The target is an ANTAR domain-containing protein from Actinomycetes.

Target sequence: MTAAPDNTANGPATAEPLGDVMSRVARQLQEEHGDVEATLQAITSSATRTVPNAEACGISYVIGRSKIESRAWTSDLPRDVDSLQERLKQGPCLDAVWEQEVVRVDDVAGDERWPEFAQEASALGVGSMMCFQLFVDGDQLGAMNLYARMPGAFDDECEDIGQMLAAHAAVALAGAEHEENLRAGMSNRDVIGQAKGILMERHKLTADQAFGVLSRVSQELNRKLVGVARELTDTGAVPGGDRRRD

Starting minibinder sequence: MSKFTREELLELFDRYIEEALKHFSGPEKRFFENLKYAIENMEEVPISVIRLSLYTVLVFLAKKQ

Co-folded model of the target and the binder:
């Protein structure tokens, strides 16, 4: 008779509920001063070094197929091409990239899909380009764009390498977008989660019981829950719990 | 509260990326397939990228619930 095999190769982190993992990861991202722009810039700079013939790279955040926010450009060229598309209301980021994971423009000057864009982008020195869809979420799109002066600069190998870099860029850009949309809520949730964790450890409470303590203090003091949680995390003391002996 | 180690982040990513692949379809599933492939096939993925990748998966799963 042998003992049951010990198949717990994971540590406590893999046993945690999704909400707790999310709160810890969110806090770590916040504490890093997660410089999403620096991460995006590292990726776009890497693209010009690792994708054959890529001379410039930039990231575009597109809203409503009309507004383009340029990010992490390696030179003025990606930003200027984004500005062209926005002004002309024409170009790959405004239509083709929304429908395709990869858009190749092998000969910008001869491309009939976007005749006004083709003329002006060619005048800026763009011979060929590739656009990688990073995400589409409603009316919002992220794209990573590669540029070269020569037509036909990008082949299937360039596309494969670009796809791998695009996956990392997609994560970075999606995280920035989610942080903007969730900043107030995630910041409040992170602080509340930290306060719950302190109470759970100190008083051997369940998560629900710890939340109940925070909620009761909030109600008794007529203070917002997040404010109570922040004071506890900042000072280590439950507001009003000691009755102040000053 | 200690930071997740690189190994812990990878273990959590492996768990939650599989959950995401079960719950999402179409373009979102393709995105997660590409992300999984990139994490698994690059020799040295920066820990910051792993952390952000895990966060993105968790946010999508939380929105689904």
């Amino acid at each position: 008779m042998t003992a049951a095999p010990d198949n717990t190769a994971n540590g406590p982190a893999t046993a945690e509920p999704l909400g707790d993992v999310m709160s810890r990861v969110a806090r770590q991202l916040q504490e890093e001063h997660g410089d999403v722009e620096a991460t995006l810039q590292a990726i776009t700079s890497s693209a010009t070094r690792t994708v054959p013939n890529a001379e410039a790279c930039g990231i575009s955040y597109v809203i409503g197929r009309s507004k383009i926010e340029s990010r992490a450009w390696t030179s003025d060229l990606p930003r200027d091409v984004d500005s062209l598309q926005e002004r002309l209301k024409q170009g790959p980021c405004l239509d083709a990239v929304w429908e395709q994971e990869v858009v190749r423009v092998d000969d910008v000057a001869g491309d009939e899909r976007w005749p006004e864009f083709a003329q002006e982008a060619s005048a800026l020195g763009v011979g060929s380009m590739m656009c990688f869809q990073l995400f589409v979420d409603g009316d919002q799109l992220g794209a990573m764009n590669l540029y070269a002066r020569m037509p036909g600069a990008f082949d299937d190998e360039c596309e494969d390498i670009g796809q791998m870099l695009a996956a990392h860029a997609a994560v970075a850009l999606a995280g920035a977008e989610h942080e903007e949309n969730l900043r107030a809520g995630m910041s409040n949730r992170d602080v509340i989660g930290q306060a719950k964790g302190i109470l759970m450890e100190r008083h051997k409470l369940t998560a629900d019981q710890a939340f109940g303590v925070l909620s009761r203090v909030s109600q008794e003091l007529n203070r917002k829950l997040v404010g109570v949680a922040r004071e506890l995390t900042d000072t280590g003391a439950v507001p009003g719990g000691d009755r102040r002996r000053d | 509260m200690s930071k997740f180690t690189r190994e812990e982040l990878l273990e959590l990513f492996d768990r939650y990326i599989e959950e995401a692949l079960k719950h999402f379809s179409g373009p979102e599933k393709r995105f997660f397939e590409n992300l999984k492939y990139a994490i698994e096939n690059m020799e040295e993925v920066p820990i910051s990228v792993i952390r952000l990748s895990l966060y993105t998966v968790l946010v999508f799963l939380a929105k689904k619930q």

All structures and effects on binding described here are computed predictions, not laboratory measurements.

What happens when the binder takes K3Y+M42Y, placing tyrosines in two loops? Affinity is expected to stay about the same. Originally, Lys3 rests on the target's Gln28, and Met42 on its Met164 and His168. The variant cannot be placed reliably, so its contacts offer no explanation. The starting design remains the reference, the best design so far, on which each step builds.

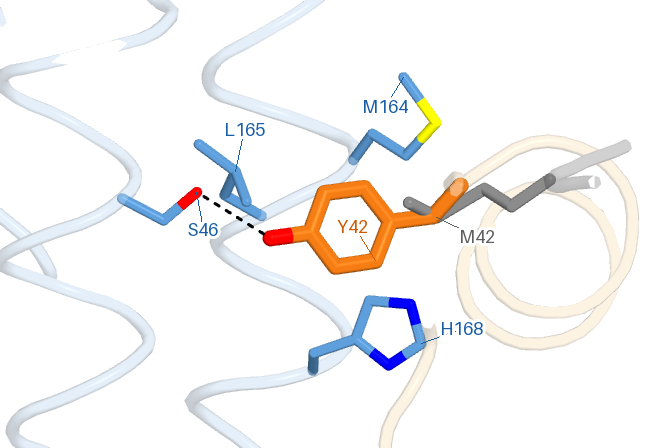
M42Y near the target's Ser46, Met164, Leu165 and His168, with the old side chain gray, the new one orange and target residues blue. In every panel, a dashed line is a polar contact in that particular model; the discussion ignores those that don't recur across predictions.

How does K3E+V49E+R51L, in the opening loop and helix 3, compare? It is expected to enhance affinity and becomes the reference. The binder shifts, and position 49 leaves the target's His168 to form a hydrogen bond with Ser45 and a salt bridge with Arg49. Leu51 gives up arginine's hydrogen bond and salt bridge but lies against the target's Gln28, Leu29 and Glu32. Glu3 sits near the target's like-charged Glu31 and Glu32. The new pose may outweigh these costs, though no single change can be credited.

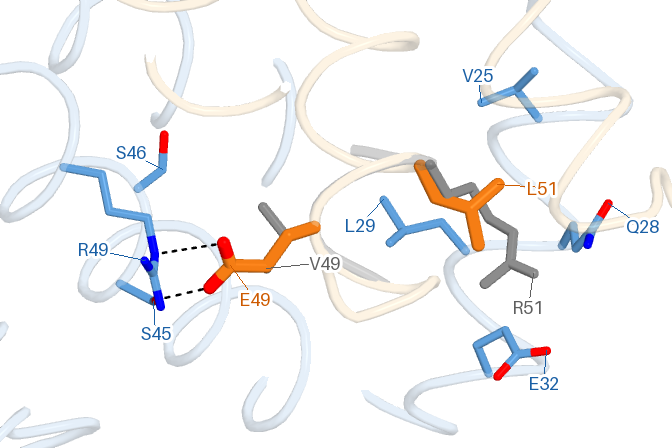
R51L and V49E with the target's Gln28, Leu29, Glu32, Ser45 and Arg49, the old binder overlaid on the new pose.

What about S2T+L35N, in the opening loop and helix 2? The pair is expected to hurt. Thr2 keeps the backbone hydrogen bond to the target's Arg24, but Asn35 only grazes the target's Thr50, where leucine packed, and the binder's Asn34 loses that contact too. Polar asparagine probably covers this spot less well.

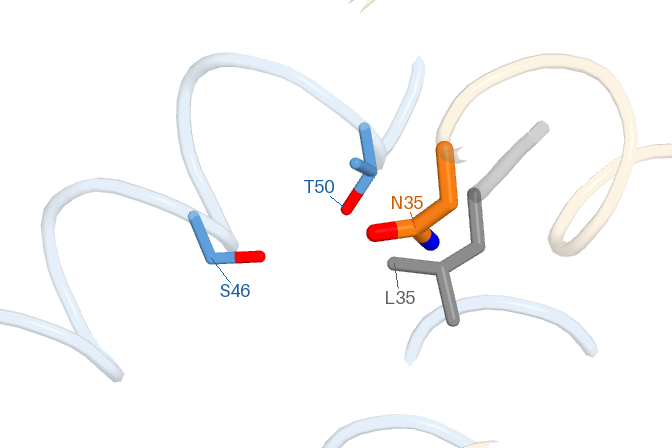
L35N beside the target's Ser46 and Thr50.

Does helix 3 accommodate Y55L+V59P? Reduced affinity is expected. In the reference, Tyr55 covers the target's Val25, Ala26 and Ala172, while Val59 brushes Met22. The variant has no dependable pose to inspect, but proline in a helix may well disturb the backbone.

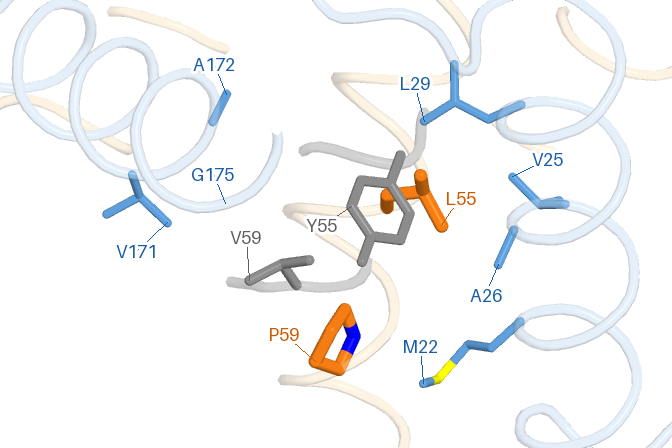
Y55L and V59P near the target's Met22, Val25, Ala26 and Ala172.

What follows from M42Q+T56I? These changes are expected to help, and both are carried forward. Gln42, in a loop, meets the target's Arg49 as methionine did, and Ile56, in helix 3, meets His168 as threonine did. Glutamine may suit the charged neighbor and isoleucine the ring's face. The binder's Ser48 also reaches the target's Ala38, although Glu49 loses its salt bridge.

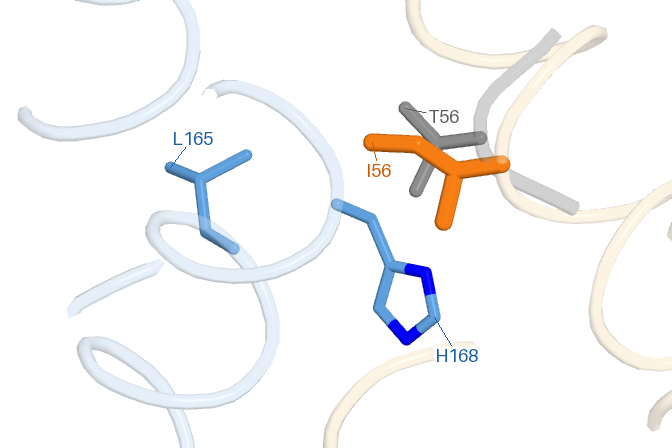
T56I beside the target's Leu165 and His168.

How do methionines fare in helices 2 and 3, with F31M+L52M? They are expected to reduce affinity sharply. Met31 keeps phenylalanine's contacts with the target's Ile161 and Leu165 but misses Met164. Met52 adds the target's Ala172 to leucine's Ala42 and Ile43, yet the binder's nearby Glu49 loses its hydrogen bond to the target's Ser45. This step alone cannot separate the two changes.

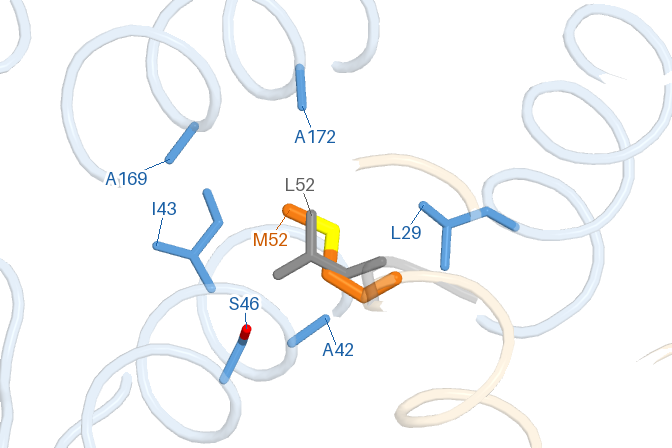
L52M among the target's Ala42, Ile43 and Ala172.

And if the pairing is E49Q+L52M? Again, a large loss of affinity is expected. Gln49 finds no lasting partner, whereas glutamate engaged the target's Ala42 and Ser45. Met52 now leaves Ala42 and lies against Leu29, Ile43 and His168. Its differing placements suggest that this flexible side chain anchors helix 3 poorly.

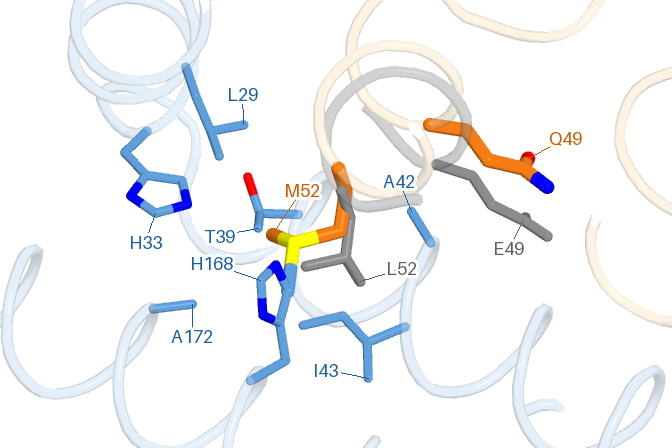
L52M and E49Q near the target's Leu29, Ala42, Ile43 and His168.

What does F31M do alone? It is expected to enhance affinity, giving a new reference. Methionine touches the same target residues as phenylalanine, Ile161, Met164 and Leu165, and the binder's Arg30 gains Ile161, though helix 3 sheds some contacts. A pliable chain may fit this hydrophobic patch better than a ring. The result also points to L52M as the liability in F31M+L52M.

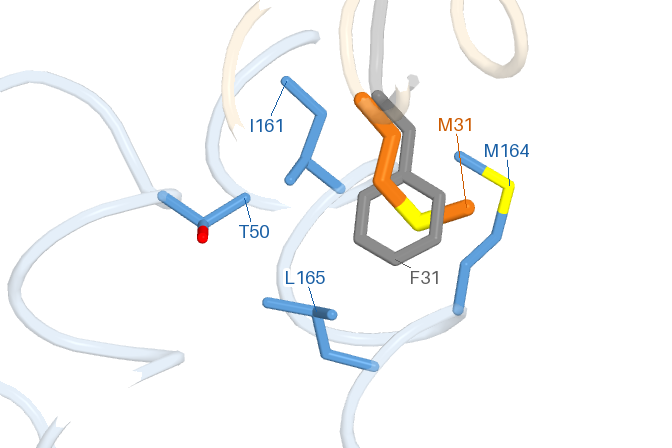
F31M against the target's Ile161, Met164 and Leu165.

Where does R30Y+E49H lead, with rings replacing charges in helices 2 and 3? It is expected to hurt badly. Arg30 formed a salt bridge with the target's Glu157, and Glu49 a hydrogen bond with Ser45. Tyr30 holds nothing steadily, and His49 merely skims the target's Thr39. The binder shifts and its Met31 loses the target's Met164 and Leu165, suggesting that the polar links help position it.

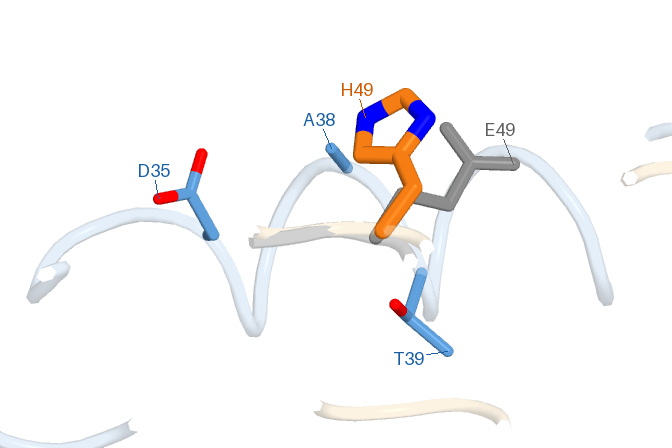
E49H near the target's Asp35, Ala38 and Thr39, the old binder overlaid on the new pose.

What is the effect of S2E+M31F? The expectation is reduced affinity. Glu2 preserves the backbone hydrogen bond to the target's Arg24, and Phe31 retains methionine's partners, but the binder's Arg30 and Leu52 lose the target's Ile161 and Leu29, respectively. This agrees with a preference for methionine at 31, though Glu2 may contribute.

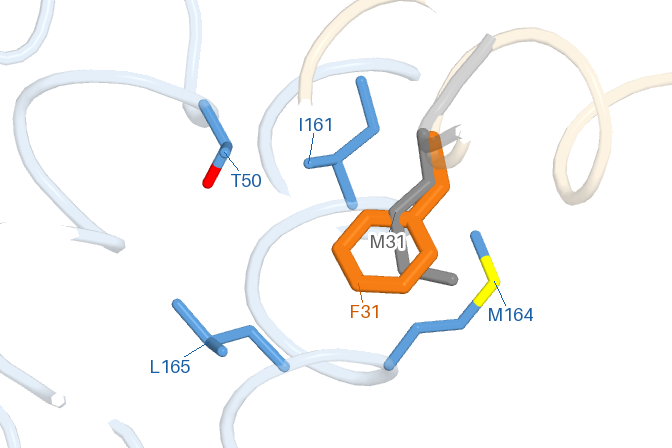
M31F against the target's Ile161, Met164 and Leu165.

How does the binder respond to E28M+L58A? A steep drop in affinity is expected. Glu28, in helix 2, rests on the target's Met164, while Leu58, in helix 3, nestles among Leu18, Val21, Met22 and Val25. The variant's placement is uncertain, but alanine is plausibly too small to cover that hydrophobic surface.

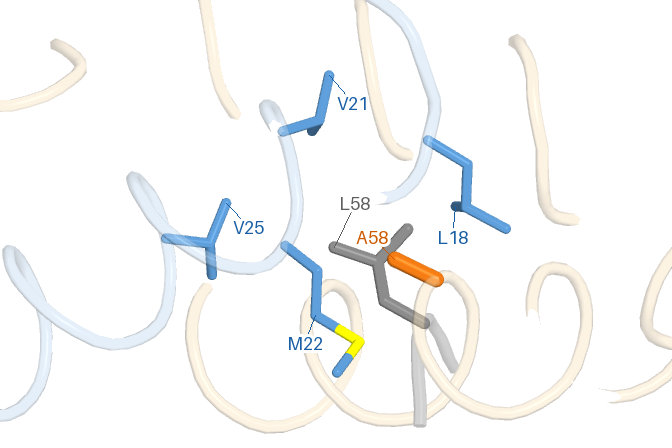
L58A with the target's Leu18, Val21, Met22 and Val25, the variant overlaid on the earlier pose.

Do polar side chains suit helix 3 in L52T+L54E? They are expected to hurt greatly. Thr52 keeps the target's Ala42 and hydrogen-bonds to Arg49, but abandons Leu29 and Ile43. Glu54 puts a charge against the target's Val25, where leucine lay. The binder's Glu49 trades its hydrogen bond for a salt bridge, which apparently cannot repay the lost hydrophobic packing.

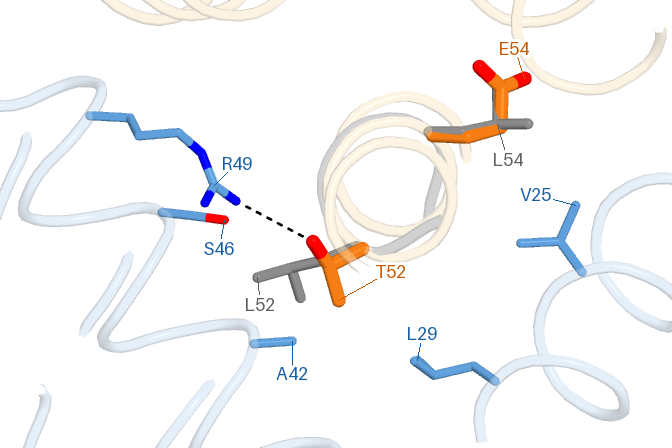
L52T and L54E with the target's Val25, Leu29, Ala42 and Arg49, the old binder overlaid on the new pose.

What comes of L52F+Y55N in the same helix? Enhanced affinity is expected, and this design becomes the reference. Where leucine touched the target's Leu29, Ala42 and Ile43, Phe52 spans Ile43, Ser46, His168, Ala169 and Ala172, bridging two target helices. Asn55 keeps tyrosine's contact with Leu29 but not Ala26. The ring's reach is a likely explanation, although the smaller neighbor may matter too.

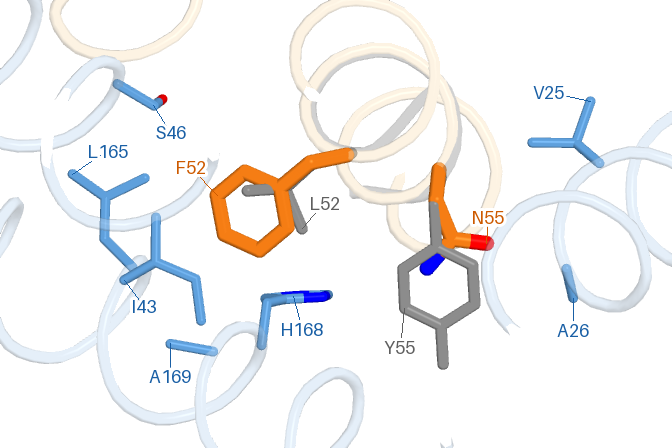
L52F and Y55N near the target's Ala26, Ile43, Ser46, His168 and Ala169.

How about P27R+F52Y+Q65K? Together they are expected to reduce affinity substantially. Arg27, in helix 2, loses proline's contact with the target's Asp160, and terminal Lys65 lacks even glutamine's slight touch on Leu18. Tyr52 retains the target's Ile43 and His168 and gains Leu29, but leaves Ser46, Ala169 and Ala172. Its hydroxyl may sit poorly in this largely nonpolar pocket.

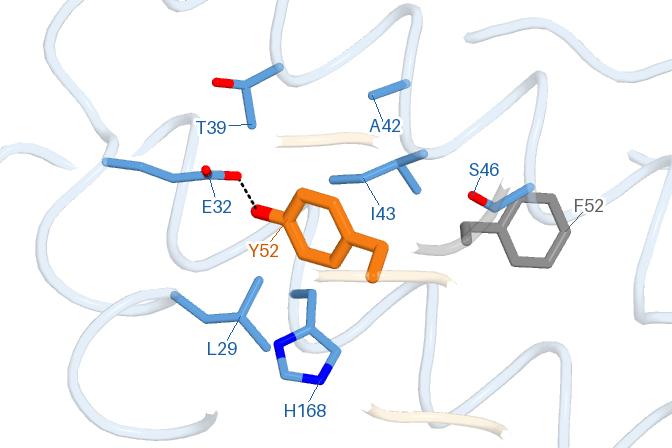
F52Y among the target's Leu29, Ile43, Ser46 and His168.

What does M1S+F4Y+F52W bring? It is expected to hurt. In the opening loop, Ser1 hardly reaches the target's Arg24, which methionine lay against, while Tyr4 keeps phenylalanine's contacts and adds a hydrogen bond to Glu16. Trp52 retains most of the pocket, exchanging the target's Ser46 for Ala42. The contacts do not clearly explain the loss, though tryptophan may be too bulky.

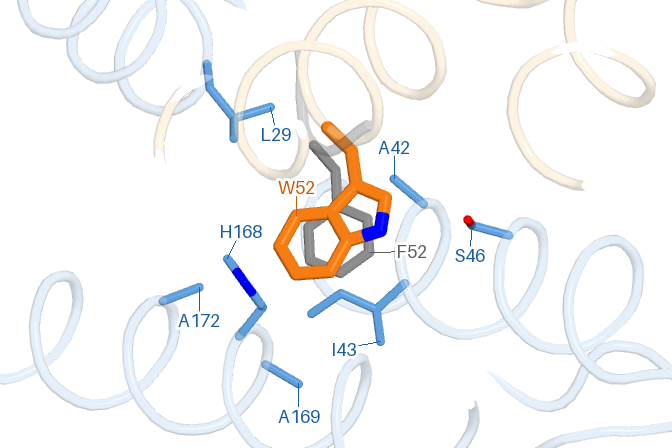
F52W among the target's Ala42, Ile43, His168, Ala169 and Ala172.

What do the lysines of E3K+A62K do? They are expected to hurt severely. Lys3 replaces the repulsion from the target's Glu31 and Glu32 with a salt bridge to Glu32. However, Lys62 brings a long, charged chain to the target's Met22, where alanine sat at the far end of helix 3. The binder's Glu49 swaps its hydrogen bond for a salt bridge, and Phe52 loses the target's Ala169. Lys62 is the likelier cause, but it is not tested alone.

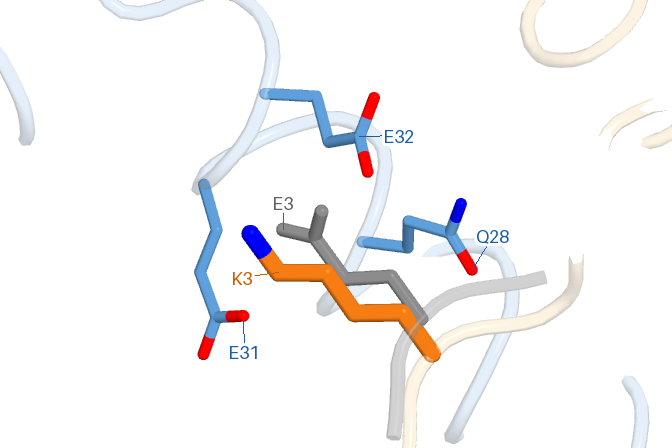
E3K beside the target's Gln28, Glu31 and Glu32.

And what of M1S+F60M? This pair is expected to help, and it becomes the reference. Ser1 again only grazes the target's Arg24, and Met60, in helix 3, loosens phenylalanine's contact with Met164 and His168. Lighter contact does not itself explain the gain, though it may ease crowding.

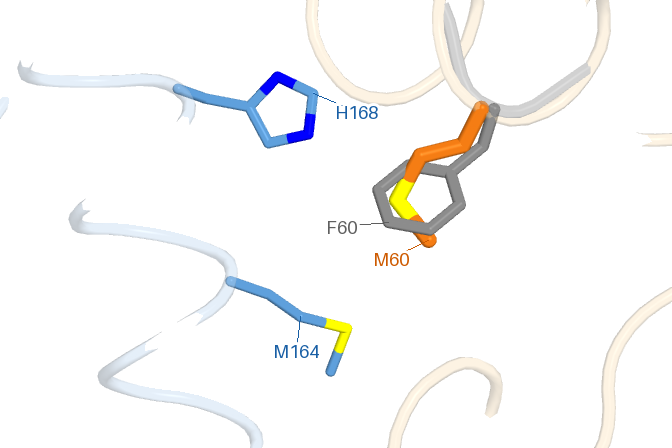
F60M near the target's Met164 and His168.

The best design overall carries M1S+K3E+F31M+M42Q+V49E+R51L+L52F+Y55N+T56I+F60M. It has a confidently modelled interface and is expected to bind far more strongly than the starting design.

Final sequence: SSEFTREELLELFDRYIEEALKHFSGPEKRMFENLKYAIENQEEVPISEILFSLNIVLVMLAKKQ

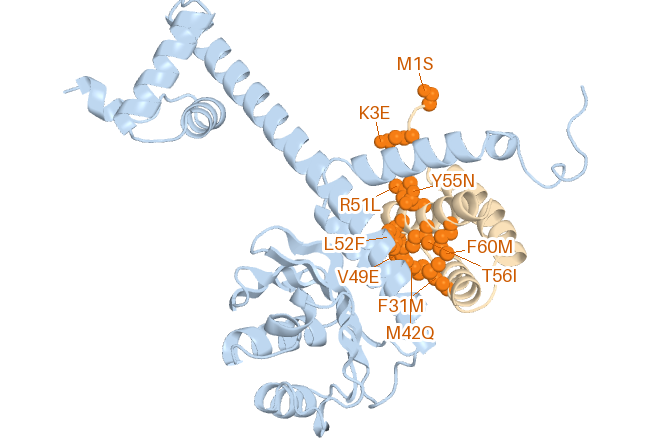
The final complex, with the target pale blue, the binder pale orange and side chains that differ from the start as orange spheres.

What, then, does this target want from a binder? The predictions favor a hydrophobic face on helix 3: phenylalanine at 52 between the target's Ile43 and His168, leucines at 51, 54 and 58 along its Leu18 to Leu29 stretch, isoleucine at 56 on His168, and small alanine at 62 against Met22. On helix 2 they favor methionine at 31 for the target's Ile161, Met164 and Leu165, and leucine at 35 for Thr50. Around these, the binder's Arg30 pairs with the target's Glu157, Glu49 hydrogen-bonds to Ser45, and the Phe4 backbone holds Gln28.

The predictions argue against methionine at 52 and, less directly, against threonine, tyrosine or tryptophan there. They also discourage shrinking Leu58, proline at 59, charges at 54 or 62, and replacing Arg30 or Glu49, although these lessons come from combined changes. Here, an added salt bridge does not by itself bring higher predicted affinity, and well-fitted hydrophobic packing appears to count for more.